The target is an M15 family metallopeptidase from a Clostridiaceae bacterium, possibly a single domain of it.

Target sequence: MNPDFDYEKVIVYVNIGLDLPFYTNINTITETNRIDVLVNKYNKLPDNFVPQLEQLPDLLCAPGMGNQYLRKEAKEAFEKMHYDAKTLGLNITAYGTYRSIELQHNIWNSKVQSGRTIADVDSLNSRGGHSEHHTGLAVDVIRNNYTVEDSAEFKWYKDNAHHYGFIIRYPNGKENITGYAYEPWHLRYLGPELATEVYNSGLTFEEYYAKMIVK

Starting minibinder: MTFEEYEDFLLEEFKDVPLDTEEEMEELRKKLRFVYDNRKKLGVDFDIDELSEEKLNEIVRNVYYIVSGRDDP

Predicted complex (target, then binder):
Amino acid sequence: MNPDFDYEKVIVYVNIGLDLPFYTNINTITETNRIDVLVNKYNKLPDNFVPQLEQLPDLLCAPGMGNQYLRKEAKEAFEKMHYDAKTLGLNITAYGTYRSIELQHNIWNSKVQSGRTIADVDSLNSRGGHSEHHTGLAVDVIRNNYTVEDSAEFKWYKDNAHHYGFIIRYPNGKENITGYAYEPWHLRYLGPELATEVYNSGLTFEEYYAKMIVK
Amino acid sequence: MTFEEYEDFLLEEFKDVPLDTEEEMEELRKKLRFVYDNRKKLGVDFDIDELSEEKLNEIVRNVYYIVSGRDDP
Repeated sequence: MNPDFDYEKVIVYVNIGLDLPFYTNINTITETNRIDVLVNKYNKLPDNFVPQLEQLPDLLCAPGMGNQYLRKEAKEAFEKMHYDAKTLGLNITAYGTYRSIELQHNIWNSKVQSGRTIADVDSLNSRGGHSEHHTGLAVDVIRNNYTVEDSAEFKWYKDNAHHYGFIIRYPNGKENITGYAYEPWHLRYLGPELATEVYNSGLTFEEYYAKMIVK
Repeated sequence: MTFEEYEDFLLEEFKDVPLDTEEEMEELRKKLRFVYDNRKKLGVDFDIDELSEEKLNEIVRNVYYIVSGRDDP
């Protein structure tokens, strides 16, 4: 056996599904209520799935985006992060949270029908059932564009969100693993223990999940 | 529903979204014309009196994602 060959990395790669094209060999998730649920281009939620949601107070929501909803655990964690950040003069608001599976189907179809290629739309948008926003565990913060990186809020939460149970889900330079472009605004709730483990590992959630959660 | 009625409704829904310049407003109005002309194909056709508030809110969000250029997984 060649001692330089990293069997662990190959096993992780295959366990994520990266030996196959995105949106092939799709697993329909059965344990839909787990905080550590893996939703991505290989793992979809059932078509009728709706999580148990609670509404965020308006003060925690970015203006003009309507009502925002999260699962109880993620809502309470986001509230704590918001108010702790506010003691530092930072205003971390929810710009986008829960999206229904039907809405995501309509978003994806509308972007393709507007003339964009399927490959382009897929690199930046999930298909219906494949979005973390369906779980009620994902929150887009502040604003949905790359100028968020220039904010004092981003500079703080990139290093601190894991203490509150959130990770930056789609990191820069990992697009070949996650299937999505870098999104500094997209936070995924995992709970403080798992979020800290993922943060400290330097891995994507796909890699961490394949290596540590399911064997 | 006429384009003017469609546009007026959506601009009221978007009034608190930060569109910071007159140029951004002009681009939004052009994109709303495109969305209106293609509204059935894009799945964003509506009549205010015929749809539930939940369904209207979904359509408003979908229009926002189309006209803002926002991509979101």

All structures and outcomes here are computed rather than measured, so real binding may differ.

Is the K31R, P73A variant predicted to improve on the starting design?

Result: Yes, a large improvement. The starting design has no reliably predicted position on the target. Now Ala73, the binder's last residue, hydrogen-bonds through its backbone to target Arg99, Ser131, Glu183 and the Leu124 backbone, and rests against Tyr170 and Tyr180. Arg31, in binder helix 2, makes no consistent contact. Replacing proline frees a backbone NH, which may help, though the edits are not tested separately. This variant becomes the template, the best design so far, on which new edits are made.

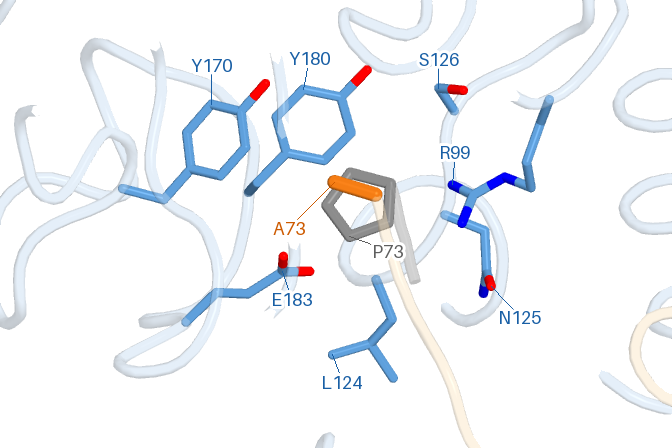
P73A among target Arg99, Leu124, Tyr170, Tyr180 and Glu183, with the old side chain gray, the new one orange and target residues blue. The close-ups each come from a single predicted structure, whose polar contacts are dashed; some don't hold up in repeat predictions, and the text doesn't count them.

Is the L42Q, I66F variant worth synthesizing for tighter binding?

Result: No, it is predicted to bind far worse. In the template, Leu42 in helix 2 and Ile66 in helix 3 both lean on target Asn106, and Ile66 also meets Leu103. The variant cannot be placed with confidence. Polar glutamine or bulky phenylalanine may spoil this close fit.

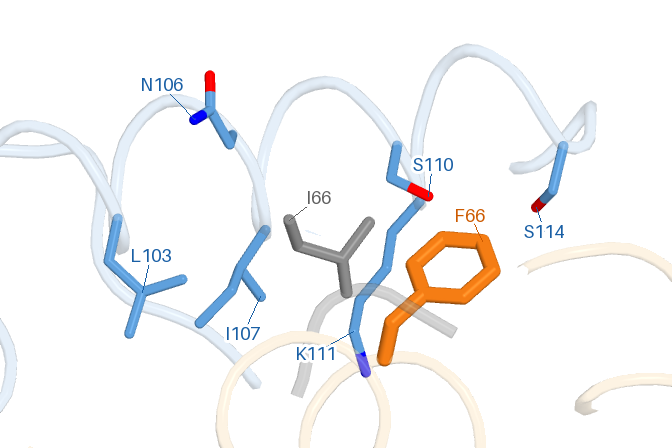
I66F, laid onto the earlier design's pose, near target Leu103, Asn106 and Ser110.

Do R61P and D72W leave predicted binding unchanged?

Result: No, it goes up. In the binder's tail, Asp72 forms a salt bridge with target Arg99 but sits near the like charges of Asp140 and Glu183. Trp72 removes that repulsion and lays its broad ring against Tyr95, Ile107 and Asn144. In helix 3, Pro61 trades arginine's hydrogen bond to the target Asn67 backbone for nonpolar contact with target Met65. These gains seem to outweigh the losses, which include binder Asp71's salt bridge to Lys111. Both edits join the template.

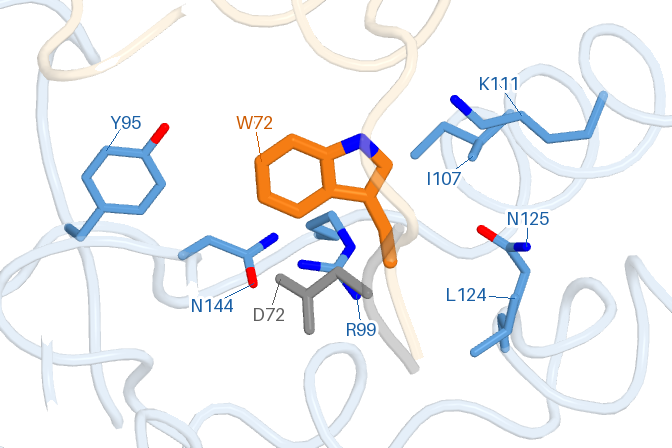
D72W near target Tyr95, Arg99, Ile107 and Asn144.

Is the R31L, A73P variant expected to improve on the template?

Result: No, a large step backward. Leu31 removes a positive charge near target Lys111, but the model no longer finds a convincing binding position. As in the starting design, this coincides with proline at 73, whose rigid ring may be incompatible with Ala73's backbone hydrogen bonds.

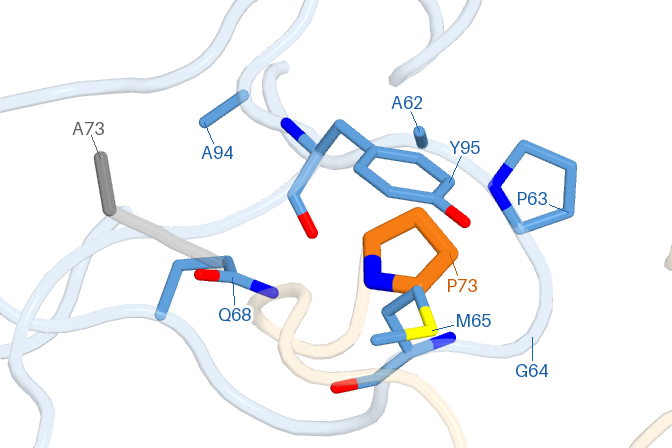
A73P, laid onto the earlier design's pose, with target Pro63, Gly64, Met65 and Tyr95.

Would the R31E, W72Y variant be worth making for a tighter grip?

Result: Probably not; predicted binding looks about the same. Glu31 removes the like-charge pairing with target Lys111 but only grazes Ser110 and Ser114. Tyr72 keeps tryptophan's backbone hydrogen bonds and Ile107 contact, touching Arg99 instead of Tyr95 and Asn144. Another aromatic ring appears acceptable here, though the edits could offset each other. The template stays.

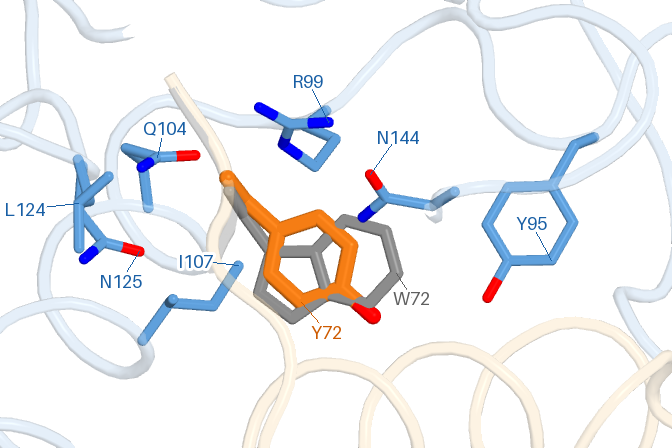
W72Y near target Tyr95, Arg99 and Ile107.

Do D16S and S68I leave binding where it is in the model?

Result: No, it falls sharply. Binder loop residue 16 brushes target Pro63 and Gly64 either way, and tail residue 68 keeps its backbone hydrogen bond to Lys111. Binder Tyr64 even gains contact with target Tyr95, so the contacts do not explain the drop.

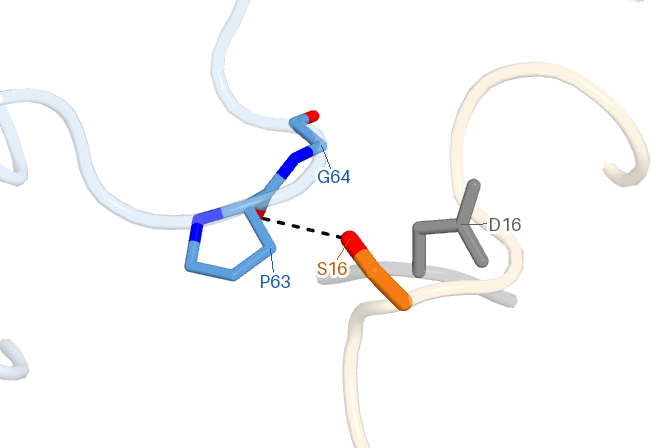
D16S beside target Pro63 and Gly64.

Is the R31K, F34D variant a predicted improvement on the template?

Result: No, a step backward. Phe34 in helix 2 lies against target Gln113, whereas neither Asp34 nor Lys31 holds a steady contact. The binder shifts, gaining contacts around target Gly64 and Asn67 while its Leu42 leaves Asn106 and its Pro61 and Tyr65 leave target Met65. Swapping a ring for a short, charged group may unseat the helix.

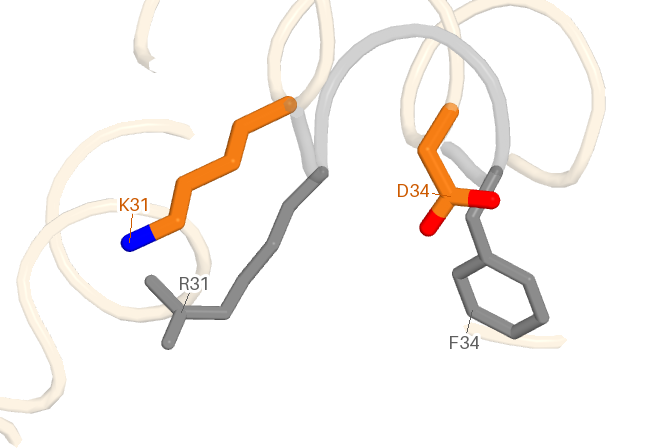
R31K and F34D, with the old binder laid onto the new pose and no target residue close enough to draw.

If tighter binding is the goal, is the S68E, A73F variant worth synthesizing?

Result: No, it is expected to bind much worse. Glu68 retains the backbone hydrogen bond to target Lys111. Phe73 reaches Ala181 and Glu183 but loses alanine's backbone bond to Leu124, while binder Val17 and Pro61 come away from target Met65. The ring may be too large for this spot, although Glu68 could also contribute.

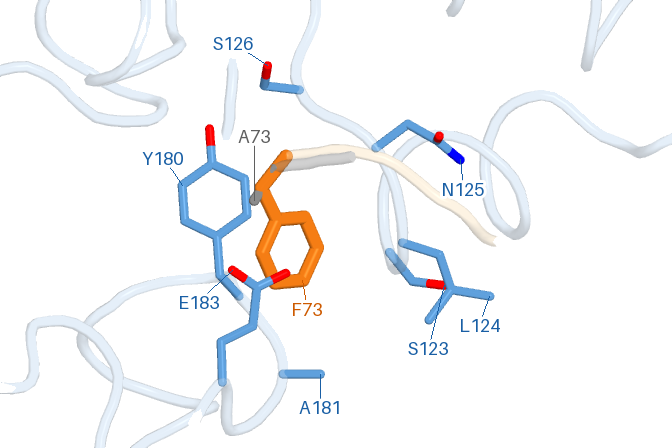
A73F among target Leu124, Tyr180, Ala181 and Glu183.

Do K41Y and A73S leave predicted binding unchanged?

Result: No, it goes down. Position 41 in helix 2 stays peripheral, skimming target Asn106 instead of Glu102. Ser73 gains hydrogen bonds to Glu183 and His186 but gives up the backbone bonds to Arg99 and Leu124 and the Tyr170 contact. Even a small polar group may draw the tail away from alanine's position.

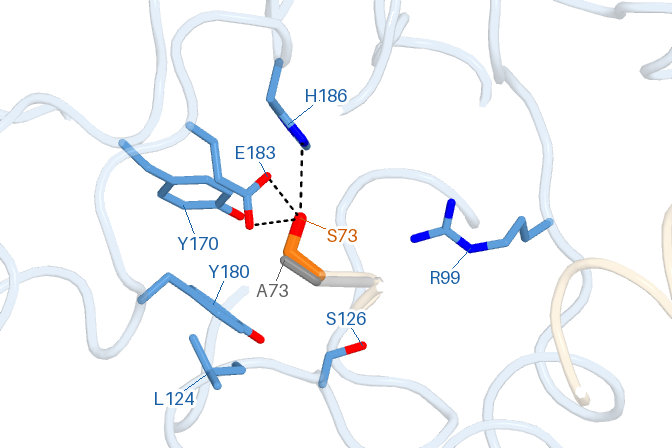
A73S near target Arg99, Tyr180, Glu183 and His186.

Does the model rate the R70H, D71F variant above the template?

Result: No, a step backward. In the tail, His70 exchanges arginine's hydrogen bond to target Tyr95 for one to the Asn144 backbone. Phe71 finds largely nonpolar neighbors, including Tyr146 and Trp185, but forfeits Asp71's salt bridge with Arg116 and hydrogen bond to Asn125. The added packing apparently does not repay those polar interactions.

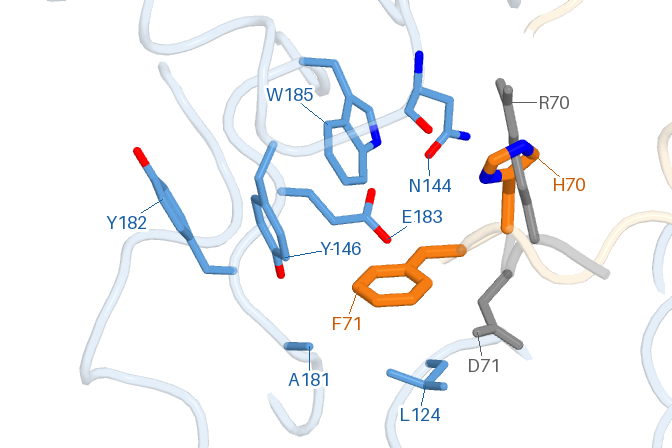
D71F and R70H with target Leu124, Asn144, Tyr146 and Trp185.

Is the G69D, R70F variant worth making as a tighter binder?

Result: No, its predicted binding is far weaker. Residue 69 has only glancing contact with target Lys111 either way. Phe70 settles against Asn144 but cannot hydrogen-bond to Tyr95, and binder Tyr65 loses target Met65. Glycine may also allow a bend in the tail that aspartate resists.

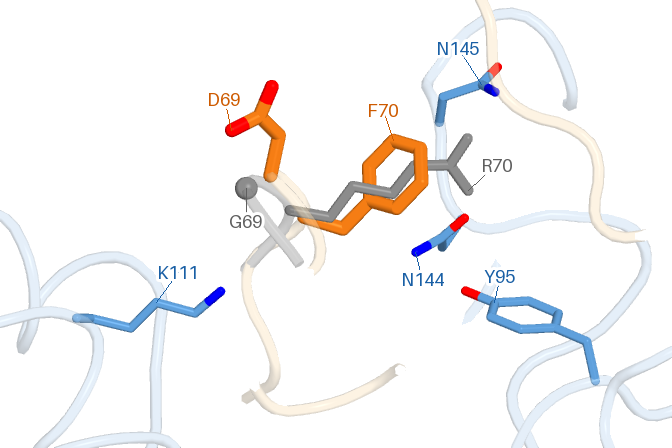
R70F and G69D near target Tyr95, Lys111 and Asn144.

Do L19V and F34Y leave computed binding unchanged?

Result: No, it goes up. Tyr34 keeps phenylalanine's contact with target Gln113 and adds Ser110; a ring with a hydroxyl plausibly suits this polar helix surface. Loop residue Val19 loses leucine's faint contact with Arg143 and Asn145, but neighboring Pro18 now meets target Met65. Binder Leu42 also gains a backbone hydrogen bond to Asn106. Either edit could be responsible, and both enter the template.

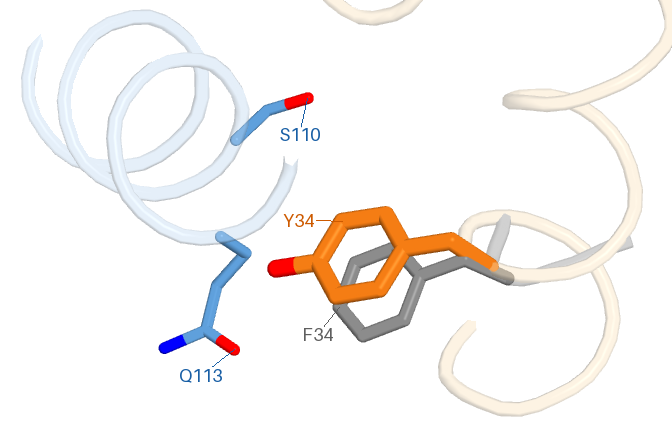
F34Y beside target Ser110 and Gln113.

Is the P61R, Y65M variant predicted to improve on the template?

Result: No, a step backward. In helix 3, Pro61 and Tyr65 both press against target Met65, and the tyrosine also spans Arg99, Leu103 and Ile107. Arg61 makes only light contact, and the binder's new methionine keeps just Arg99 and Ile107. Poorer coverage of this largely hydrophobic patch is a likely cause.

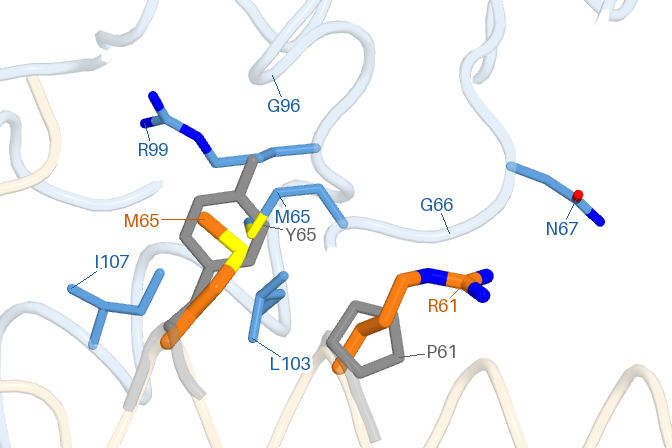
Y65M and P61R near target Met65, Arg99, Leu103 and Ile107.

Would synthesizing the I66A, A73I variant be worthwhile for tighter binding?

Result: No, it is modelled to bind much worse. Ala66 loses isoleucine's contacts with target Leu103, Asn106 and Ser110, and scarcely reaches Ile107. Ile73 stays against Tyr170 and Tyr180 but loses the backbone bond to Leu124. Binder Pro18 and Tyr34 lose contacts too. One site may be underfilled and the other crowded.

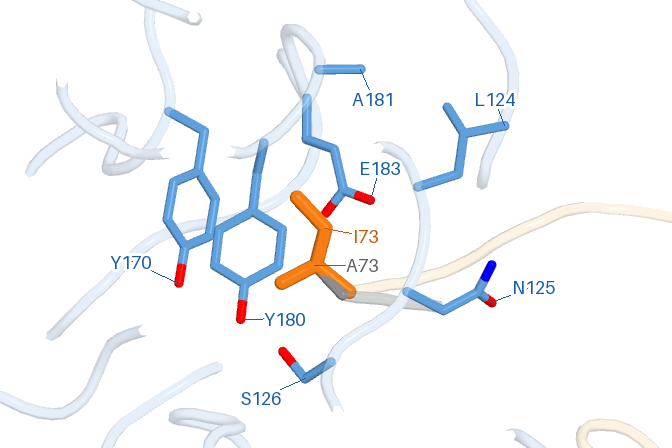
A73I among target Leu124, Tyr170, Tyr180 and Glu183.

Do R31K and W72T leave predicted binding as it stands?

Result: No, it drops steeply. In the current template Arg31 hydrogen-bonds to target Ser110, which Lys31 does not. Thr72 preserves the backbone bonds and adds others to Arg99 and Leu124, but no longer touches Tyr95 or Asn144. Extra hydrogen bonds seem a poor substitute for the ring's surface.

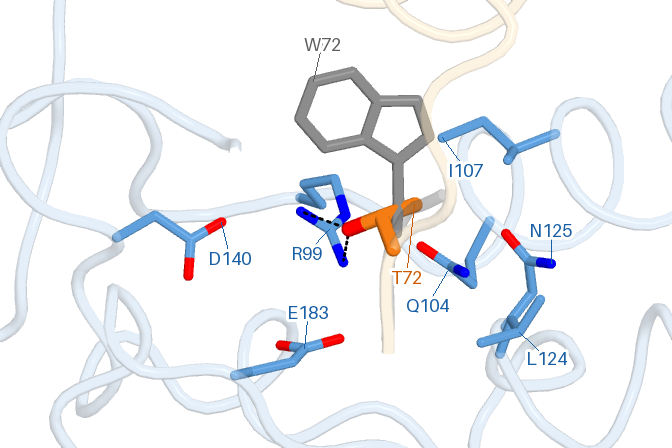
W72T near target Arg99, Gln104, Ile107 and Leu124.

Is the R31Y, D71S variant expected to outdo the template?

Result: No, a step backward. Tyr31 trades the hydrogen bond to target Ser110 for contact with Ser114 and Arg116. Ser71 loses the Arg116 salt bridge and Asn125 hydrogen bond, while binder Ile66 and Trp72 slip from target Leu103 and Ile107, respectively. Together with D71F, this suggests that the negative charge at 71 is useful.

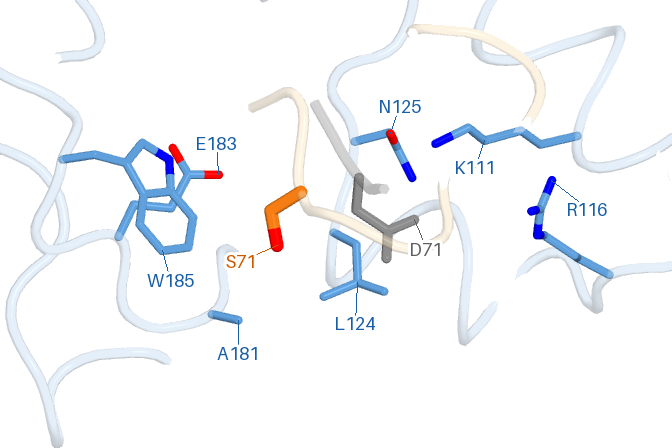
D71S near target Arg116, Leu124, Asn125 and Glu183.

Is the W72Q, A73H variant worth synthesizing for stronger binding?

Result: No, it is predicted to bind far more weakly. Gln72 hydrogen-bonds to target Arg99 but gives up Tyr95 and Asn144. His73 adds hydrogen bonds to Ser126 and Glu183 while leaving Tyr170, and binder Tyr65 loses Leu103. The fit of these side chains probably matters more than their added polar contacts.

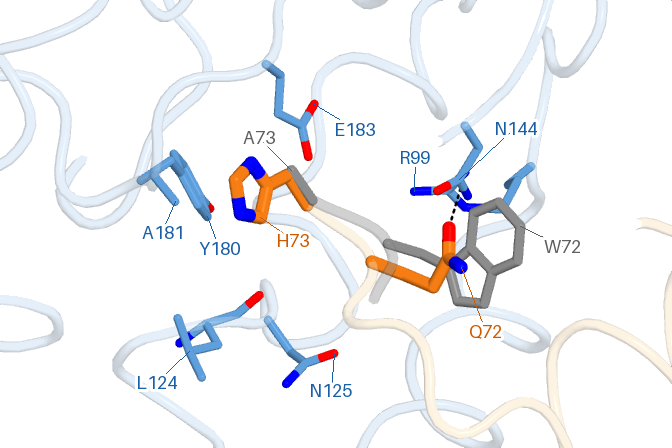
A73H and W72Q with target Arg99, Leu124, Tyr180 and Glu183.

Do Y34K and W72D leave modelled binding unchanged?

Result: No, it goes down by a wide margin. Lys34 loses tyrosine's hold on target Ser110 and Gln113. Asp72 restores the salt bridge to Arg99, but again lies near acidic Asp140 and Glu183 and lacks tryptophan's packing. Binder Pro18, Pro61 and Tyr65 all leave target Met65. Losing both rings and restoring the repulsion plausibly explains the decline.

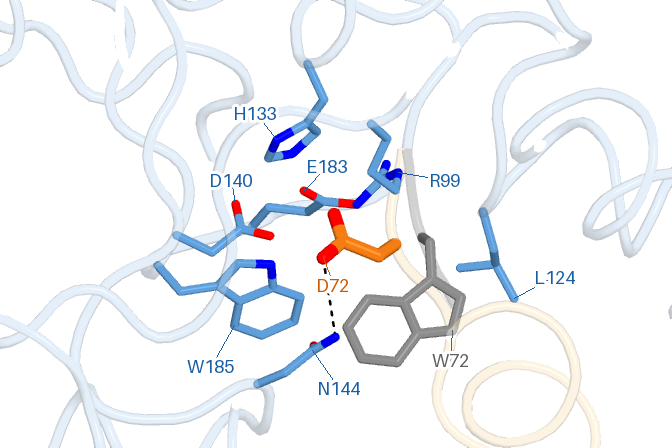
W72D near target Arg99, Asp140 and Glu183.

The best design overall is the last template, which carries L19V, K31R, F34Y, R61P, D72W and P73A. It has a confidently modelled interface and is predicted to bind far better than the starting design.

Final sequence: MTFEEYEDFLLEEFKDVPVDTEEEMEELRKRLRYVYDNRKKLGVDFDIDELSEEKLNEIVPNVYYIVSGRDWA

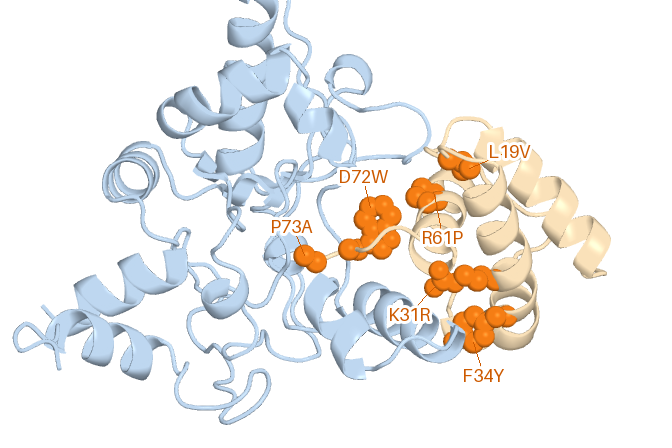
The final complex, with the target pale blue, the binder pale orange and side chains that differ from the start as orange spheres.

Because every variant pairs two edits, preferences at single positions are inferences. The predictions favor a binder tail whose backbone hydrogen-bonds to target Arg99, Gln104, Lys111 and Leu124 through Ser126. That tail does best with an acidic Asp71 facing target Arg116, an aromatic ring at 72 against Ile107, and a small, nonpolar Ala73 beside Tyr170 and Tyr180.

Outside the tail, the predictions favor nonpolar cover for target Met65 from binder Pro18, Pro61, Tyr64 and Tyr65. Along the target helix from Leu103 to Gln113, they favor aliphatic side chains at binder positions 42 and 66 and aromatic ones at 34 and 65, with Arg31 hydrogen-bonding to Ser110.

They disfavor proline, bulky or polar residues at binder position 73, nonaromatic polar or acidic residues at 72, and a charge at 34. Variants that replace binder Ser68, Gly69 or Arg70 also fare worse, though the contacts explain this only in part.